# Minibinder mutations against Tctex1 domain-containing protein 2

Target, Caenorhabditis Tctex1 domain-containing protein 2 (possibly a single domain of it): MEDANDRNFVLRPTPGQKFRPKAVAGMIQEILGEKLGALTIYNVDEAELVSKDISASIRERLKGLQLPRYKYVIQTMIAEQCGNGATTAVQCVWDEDCDGYLTQRYVTGSIWCEVLVFAIFHY

Starting minibinder, 84 residues: MKKKKKSKKLVVYLEAEEKDIVFFQQKIEKKFSKMSKEEKKKFRKKFEEIEKMFAPFLEKSDHKSAFKIVLAIFFFHFLNFINN

Predicted starting complex, target first:
Amino acid sequence: MEDANDRNFVLRPTPGQKFRPKAVAGMIQEILGEKLGALTIYNVDEAELVSKDISASIRERLKGLQLPRYKYVIQTMIAEQCGNGATTAVQCVWDEDCDGYLTQRYVTGSIWCEVLVFAIFHY
Amino acid sequence: MKKKKKSKKLVVYLEAEEKDIVFFQQKIEKKFSKMSKEEKKKFRKKFEEIEKMFAPFLEKSDHKSAFKIVLAIFFFHFLNFINN
Repeated sequence: MEDANDRNFVLRPTPGQKFRPKAVAGMIQEILGEKLGALTIYNVDEAELVSKDISASIRERLKGLQLPRYKYVIQTMIAEQCGNGATTAVQCVWDEDCDGYLTQRYVTGSIWCEVLVFAIFHY
Repeated sequence: MKKKKKSKKLVVYLEAEEKDIVFFQQKIEKKFSKMSKEEKKKFRKKFEEIEKMFAPFLEKSDHKSAFKIVLAIFFFHFLNFINN
């Protein structure tokens, strides 16, 4: 019997099927270190290639979590560091009980990178 | 004559399935429509600053790609607000 069609149960993952931001943060930092660690000078063509590579690597890691009710949007931002490049947080407007999100930053030389992962539980 | 090509100092890449982008778009639009006039005005000012950073990128994309980029930036802005 599939009771997942019950609105109340479908709106919430079980504890074992919940997106866990802190665990994913470590995975993302490993990827950022691997892809950006040897870079020090911002180059737009390089940034375009690396941002795609970072995004694809993160997507593979997220798929490996085997959380099938989650949909992911991964935004990788790479900028030339010119002072205060950090942005202030904007309030998440989704269902906070089921949805997860995180950001990770990596800075090396004149390169500033910020990754956003938004995980939406699809009931 | 020397005309400097403006080098892009910001690259944004969005990784998602097409249907998931539409789903996120709908969620963002729904929340935005419920914001007060003052919240919209404040958010619009921040959004305009971000749009200027992405303008060359948007001008060279088709309309759907440009909209997805704008939504990702808008969404990123919302999430960063919550984290502070």

The site combined an exposed strand edge, a neighbouring helix and a largely hydrophobic sheet face. In the starting design, binder V11, Y13 and E15 paired through their backbones with target I78, T76 and I74, while their side chains lay along the target helix from A47 to R59. The binder's first and third helices covered the sheet around target V73, L116, F118 and I120.

All structures and outcomes here are model predictions, untested by experiment. Each step applied mutations to the parent, meaning the best design up to that point.

## Step 1: L14I

The L14I mutant was classed as affinity-neutral in the prediction, so the parent stayed. On the binder strand, leucine had touched target V73 and Q75, whereas isoleucine reached only Q75. The pose shifted, and binder F76 picked up target Y101 and F118, which may have offset the loss.

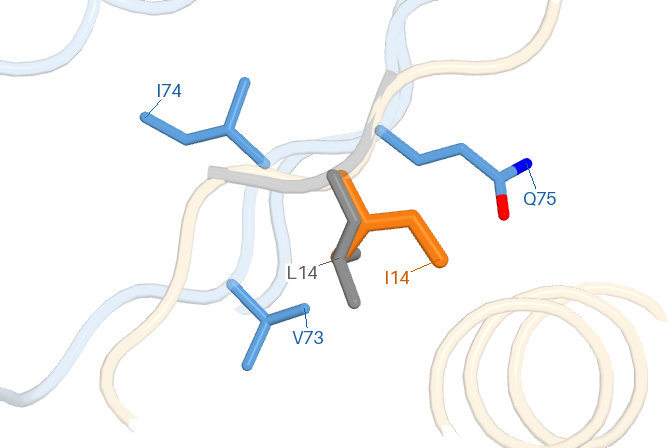
L14I beside target V73, I74 and Q75, with the old side chain in gray, the new one in orange and target residues in blue. Dashes in these pictures mark polar contacts in a single prediction; the description keeps to bonds found in a majority of the models.

## Step 2: E15W/F24I/F81S

Per the model, binding after E15W/F24I/F81S moved neither up nor down, and the parent was retained. Tryptophan at binder position 15 kept the backbone bond to target I74 and lay against R59 and Y72, but gave up the R59 salt bridge and the S55 contact. In the binder's first helix, F24 had spanned target Y72, V73, W94, F118 and I120, of which isoleucine retained only I120. F81S removed a glancing contact with target T88 and A89. The pose shifted, and the tie could have concealed opposing effects.

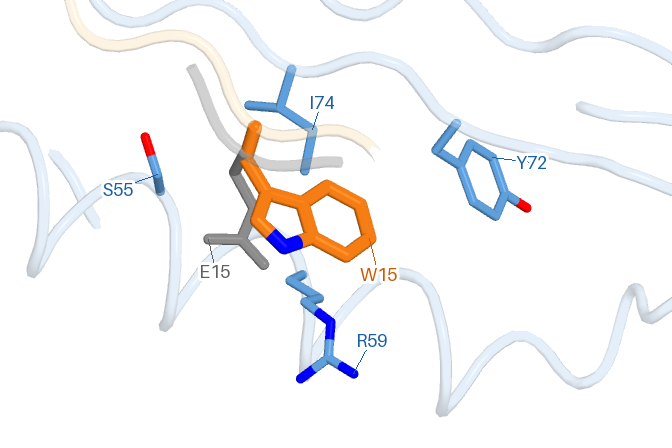
E15W with target S55, R59, Y72 and I74.

## Step 3: F24L

Against the target, the F24L variant was predicted to perform better than the parent, and it became the new parent. Leucine let go of target Y72 and W94 but held the hydrophobic cluster of V73, F118 and I120. Binder K27 settled against target D99, its salt-bridge partner, while binder E17 lost its bridge to target R59. The smaller, flexible side chain may have seated the helix more comfortably than the rigid ring had.

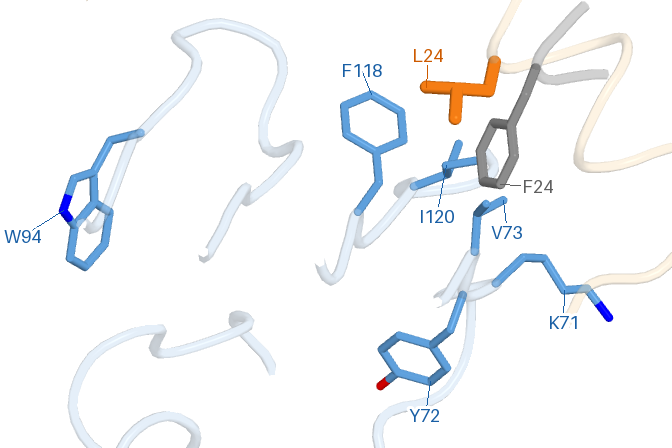
F24L among target K71, Y72, V73, W94, F118 and I120.

## Step 4: L10W/E15V/L24M/K27R

As a result of L10W/E15V/L24M/K27R, predicted affinity fell sharply, and the variant was dropped. The model could not place it reliably, leaving the new contacts unknown. In the parent, binder L10 had touched target A79, E15 had paired with R59, L24 had covered the hydrophobic cluster and K27 had bridged to D99. Valine could not have supplied the salt bridge, and tryptophan added considerable bulk just before the strand, but no individual mutation could be blamed.

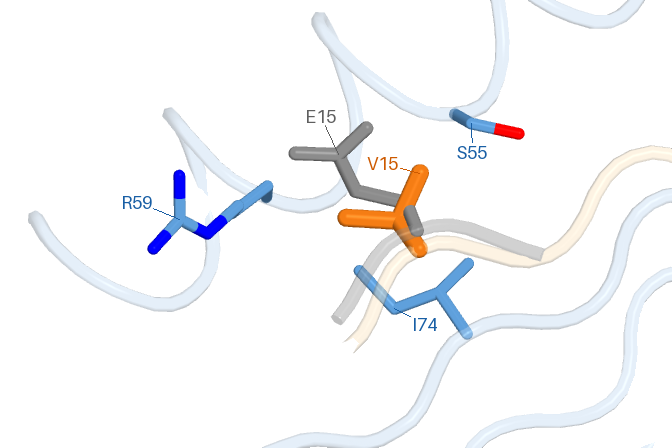
E15V with target S55, R59 and I74.

## Step 5: L10F/L14A

The L10F/L14A mutant was classed as affinity-reducing by the model and was discarded. Its placement was also uncertain. The binder leucines had rested against target A79 and Q75, respectively. A ring at position 10 may have fitted awkwardly, or alanine at 14 may have left too little side chain over the sheet.

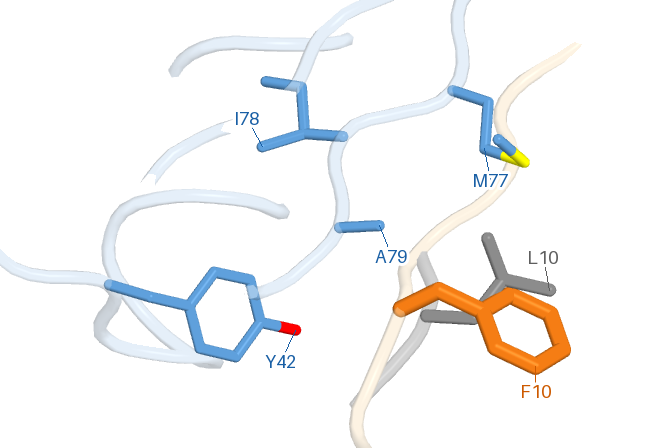
L10F near target Y42, M77, I78 and A79.

## Step 6: S65Q

Modelled binding after S65Q stayed about level, so the parent was kept. Neither serine nor glutamine at this position in the binder's third helix made a lasting target contact, consistent with a polar swap away from the interface.

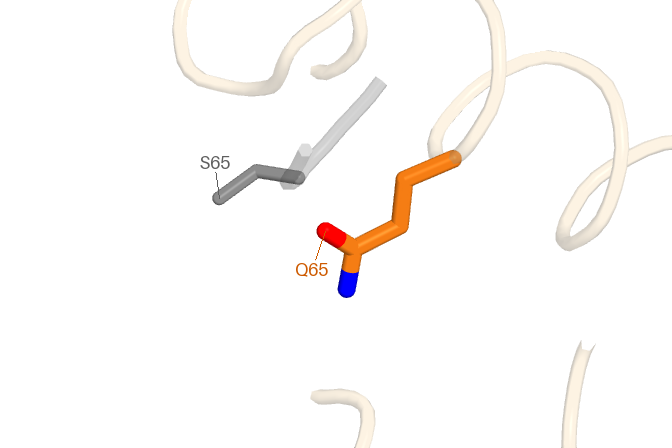
S65Q, with the old binder laid onto the new pose and no target residue close enough to draw.

## Step 7: K9S/V11A/Y13V/F54V

The K9S/V11A/Y13V/F54V variant was expected to perform worse than the parent and was set aside. No dependable bound structure emerged. Binder K9 had formed a salt bridge with target E80, V11 had nestled against A47 and E48, and Y13 had covered S51, K52 and S55. Binder F54 had only brushed target M77. Every replacement was smaller, so together they plausibly stripped support from the strand pairing.

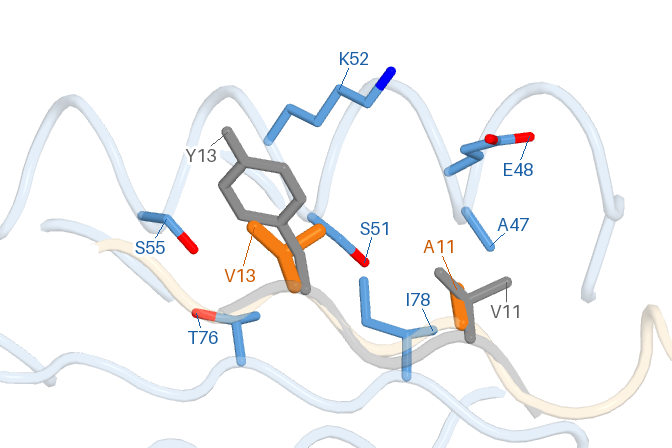
V11A and Y13V with target A47, E48, S51, K52, S55, T76 and I78.

## Step 8: K9Y/L24F/F76L

With K9Y/L24F/F76L, computed affinity was lost, and the parent stood. Binder Y9 kept the backbone bond to target E80 but lacked the charge for a salt bridge. The restored F24 reached only target I120, losing V73 and F118, and binder position 76 traded target E114 for F118. The pose shifted, and binder K27 no longer nestled against target D99. The result agreed with step 3 in favoring leucine at 24, although the other mutations could have contributed.

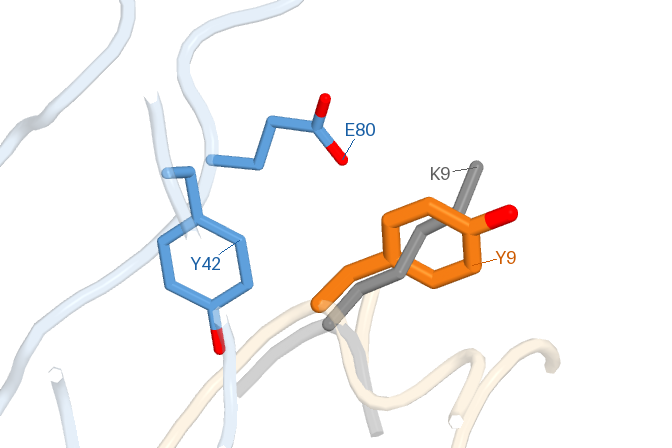
K9Y beside target Y42 and E80.

## Step 9: Y13N/E15N

The Y13N/E15N mutant was predicted to be affinity-enhancing and was carried forward. Both binder strand positions kept their backbone bonds to target T76 and I74. N13 still touched target S51 and K52 and now hydrogen-bonded to S55. N15 exchanged the salt bridge with target R59 for hydrogen bonding through both its side chain and its backbone. Binder K8 lost its bridge to target E48. Short, neutral amides appeared to suit this polar helix face, though neither mutation was tried alone.

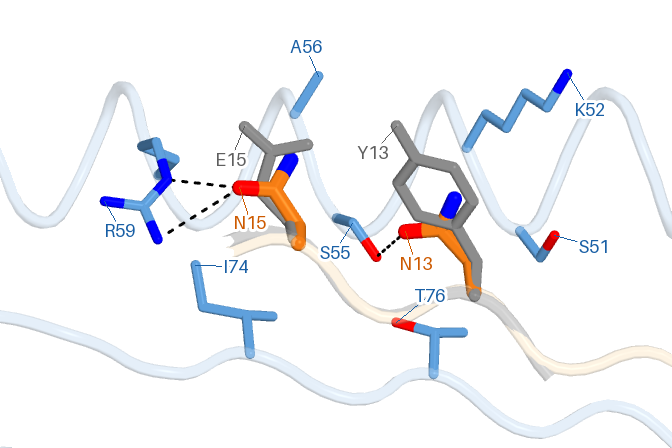
Y13N and E15N with target S51, K52, S55, A56, R59, I74 and T76.

## Step 10: K2N/K6N/S7L/N83S

Per the model, binding after K2N/K6N/S7L/N83S moved upward, making this the parent. Binder positions 2, 6 and 7 had made no persistent target contact. N2 remained free, but N6 now touched target Q81, and L7 lay against A79 and W112. Near the binder's other end, S83 only skimmed target Q91 and V93, where asparagine had rested on V93.

Target Y42 switched its hydrogen bond from the backbone of binder K8 to that of K9, which lost its backbone pairing with target E80. Binder L79 also gained target T103. A hydrophobic anchor for the loose N-terminal segment was a plausible, though unisolated, source of the gain.

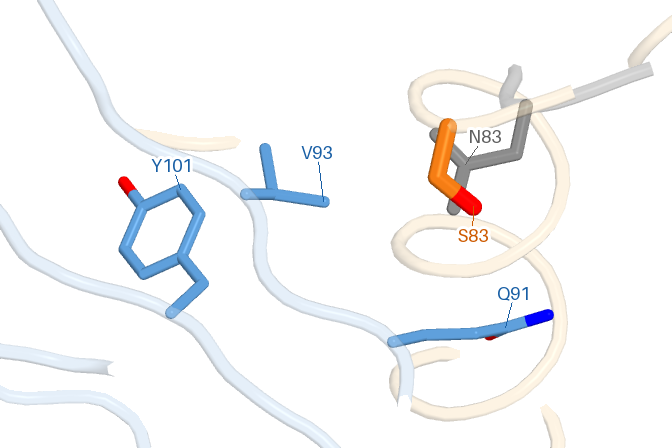
N83S near target Q91, V93 and Y101.

## Step 11: I82F

The I82F variant was predicted to perform on par with the parent and was not adopted. Isoleucine in the binder's third helix had touched target V93 and Y101, while phenylalanine found no stable partner. Binder K31 gained contact with target W94 and lost a salt bridge to D95. The tie suggested that the isoleucine contacts were dispensable or compensated.

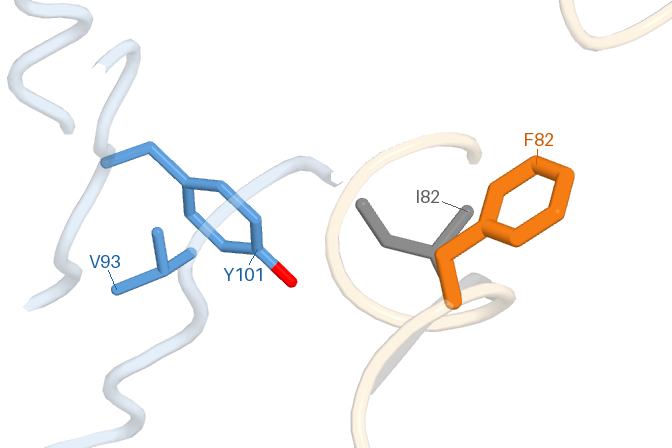
I82F with target V93 and Y101.

## Step 12: V12Y/N13D/A16L/D20E

As a result of V12Y/N13D/A16L/D20E, predicted affinity dropped steeply, and the parent remained. The model did not settle on a trustworthy complex. Binder V12, A16 and D20 had sat against target M77, V73 and K71, respectively, and enlarging them may have crowded the interface. N13D also put a charge where a neutral amide had bonded to target S55. These explanations could not be separated.

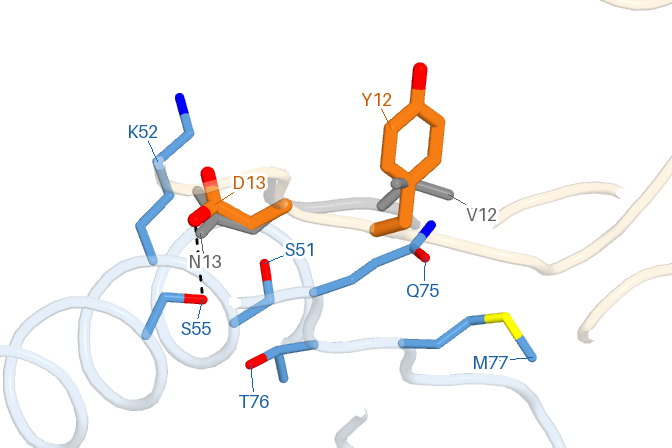
V12Y and N13D with target S51, K52, S55, Q75, T76 and M77.

## Step 13: V70A

The model classed the V70A mutant as affinity-enhancing, and it replaced the parent. Neither residue at this position in the binder's third helix held a target contact, so direct interactions did not explain the result. Binder F54, in the second helix, did come to rest on target M77. Alanine's smaller size and greater helix propensity may have adjusted the binder's internal packing.

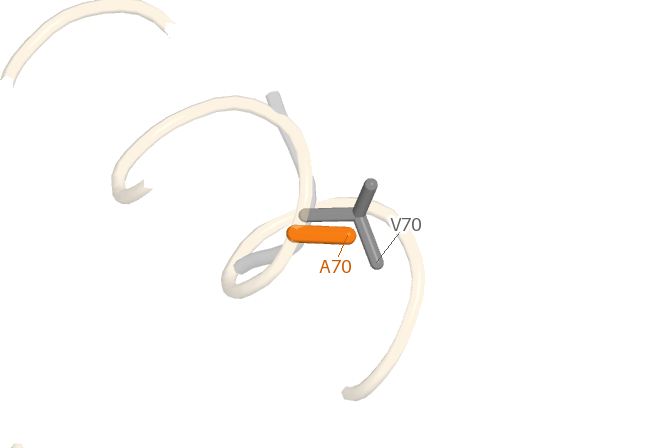
V70A, with no target residue close enough to draw.

## Step 14: L10F/V11T/L24I

Computed binding after L10F/V11T/L24I moved far downward, and the mutations were discarded. Binder F10 kept target M77 and added A79 and a backbone hydrogen bond to Y42. T11 preserved valine's contacts and also bonded to target Y42. I24, however, lost target V73 and F118.

The pose shifted: binder K9 traded its bond to target Y42 for backbone pairing with E80, and V12 gained strand contacts, while binder F23 slipped off target I120 and K27 loosened from D99. A weaker grip by the first helix may have outweighed the additions along the strand. Yet isoleucine at 24 had been part of a tie in step 2, against a parent with phenylalanine there, so its share remained uncertain.

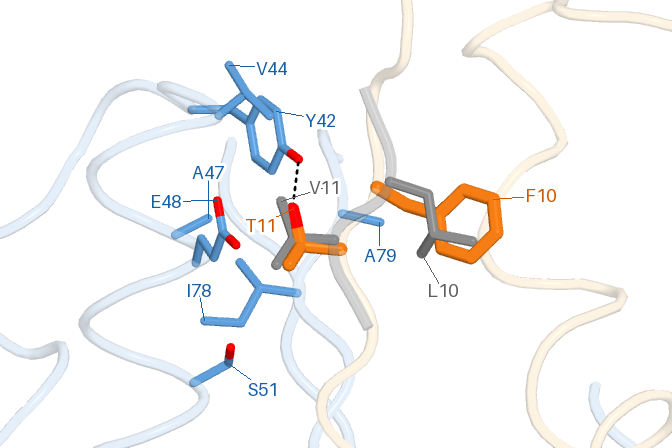
L10F and V11T with target Y42, V44, A47, E48, S51, I78 and A79.

## Step 15: M1S/K3L/K4P

Against the target, the M1S/K3L/K4P variant was predicted to outperform the parent, and it was adopted. None of the original residues had engaged the target consistently. Binder S1 stayed free, L3 grazed target R105, and P4 lay against W112. The backbone of binder N2 also hydrogen-bonded to target R105. Proline often packs well against aromatic rings, and removing lysines may have eased the approach to the positively charged arginine.

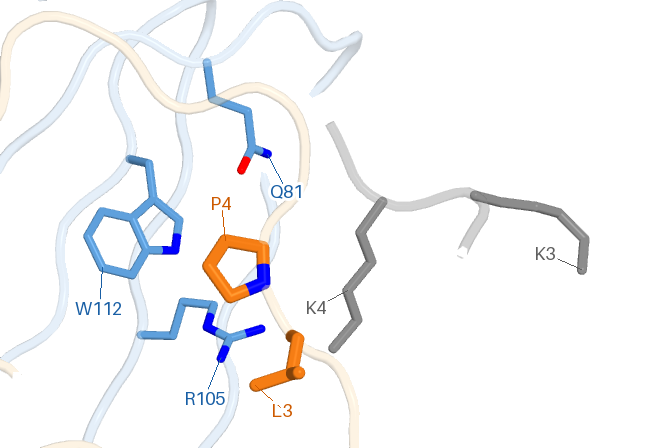
K3L and K4P near target Q81, R105 and W112, with the old binder laid onto the new pose.

## Step 16: F78A

F78A cost predicted affinity and was not kept. Neither side chain at this position in the binder's third helix had a sustained target contact, so the interface offered no direct explanation. The ring may have supported the binder's own fold.

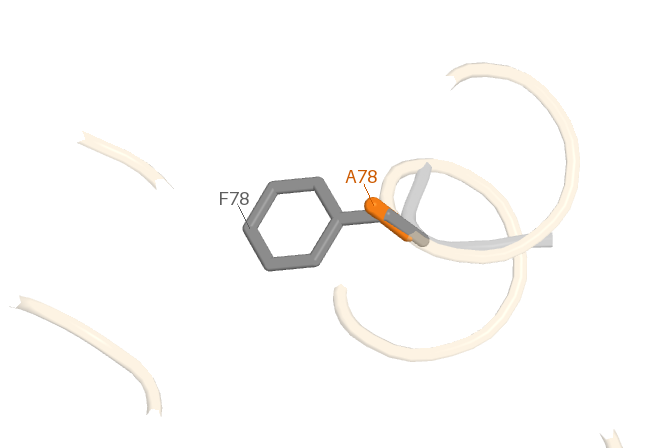
F78A, with no target residue near enough to show.

## Step 17: K8R/A72V

The K8R/A72V mutant was classed as affinity-neutral in the prediction, leaving the parent in place. Binder R8 kept lysine's backbone bond to target E80 and added packing against it. In the third helix, binder V72 retained alanine's packing and backbone hydrogen bond with target Q75 and also reached M77. The extra contact brought no evident benefit.

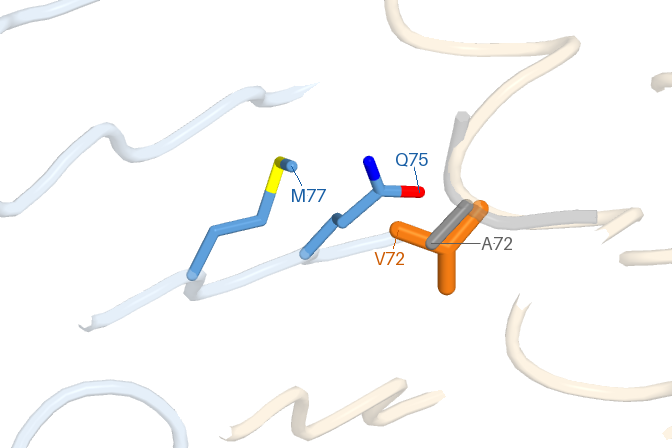
A72V beside target Q75 and M77.

## Final design

The best design came from step 15 and combined F24L, Y13N/E15N, K2N/K6N/S7L/N83S, V70A and M1S/K3L/K4P. It was predicted to bind far better than the start, with a confidently modelled interface.

Final sequence: SNLPKNLKKLVVNLNAEEKDIVFLQQKIEKKFSKMSKEEKKKFRKKFEEIEKMFAPFLEKSDHKSAFKIALAIFFFHFLNFISN

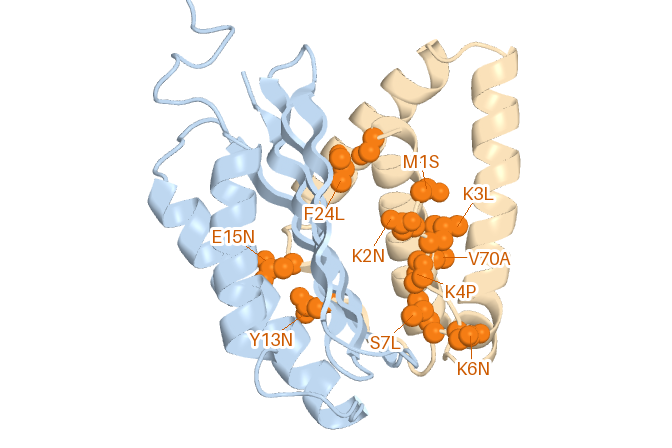
The final complex, with the target in pale blue, the binder in pale orange and side chains that differ from the start as orange spheres.

## What the target wants from a binder

The predictions favored a binder strand paired with target I74, T76 and I78, carrying valine at 11 against target A47 and E48, and asparagines at 13 and 15 for target S55 and R59. On the sheet, they favored leucine at binder position 24, over target V73, F118 and I120. Binder F23, F75, F76 and L79 supplied further hydrophobic cover, and lysines at 9, 27 and 31 met target E80, D99 and D95.

At the N-terminus, the favored designs had fewer lysines and placed binder P4 and L7 against target W112. Away from the interface, the model preferred alanine at binder position 70 and phenylalanine at 78.

Combinations that put an aromatic residue at binder position 10, replaced L24, trimmed K9, V11 and Y13 together, or enlarged V12 and A16 while charging position 13 were all disfavored. Those warnings applied to the groups of mutations, since their members were not tested separately in those parents.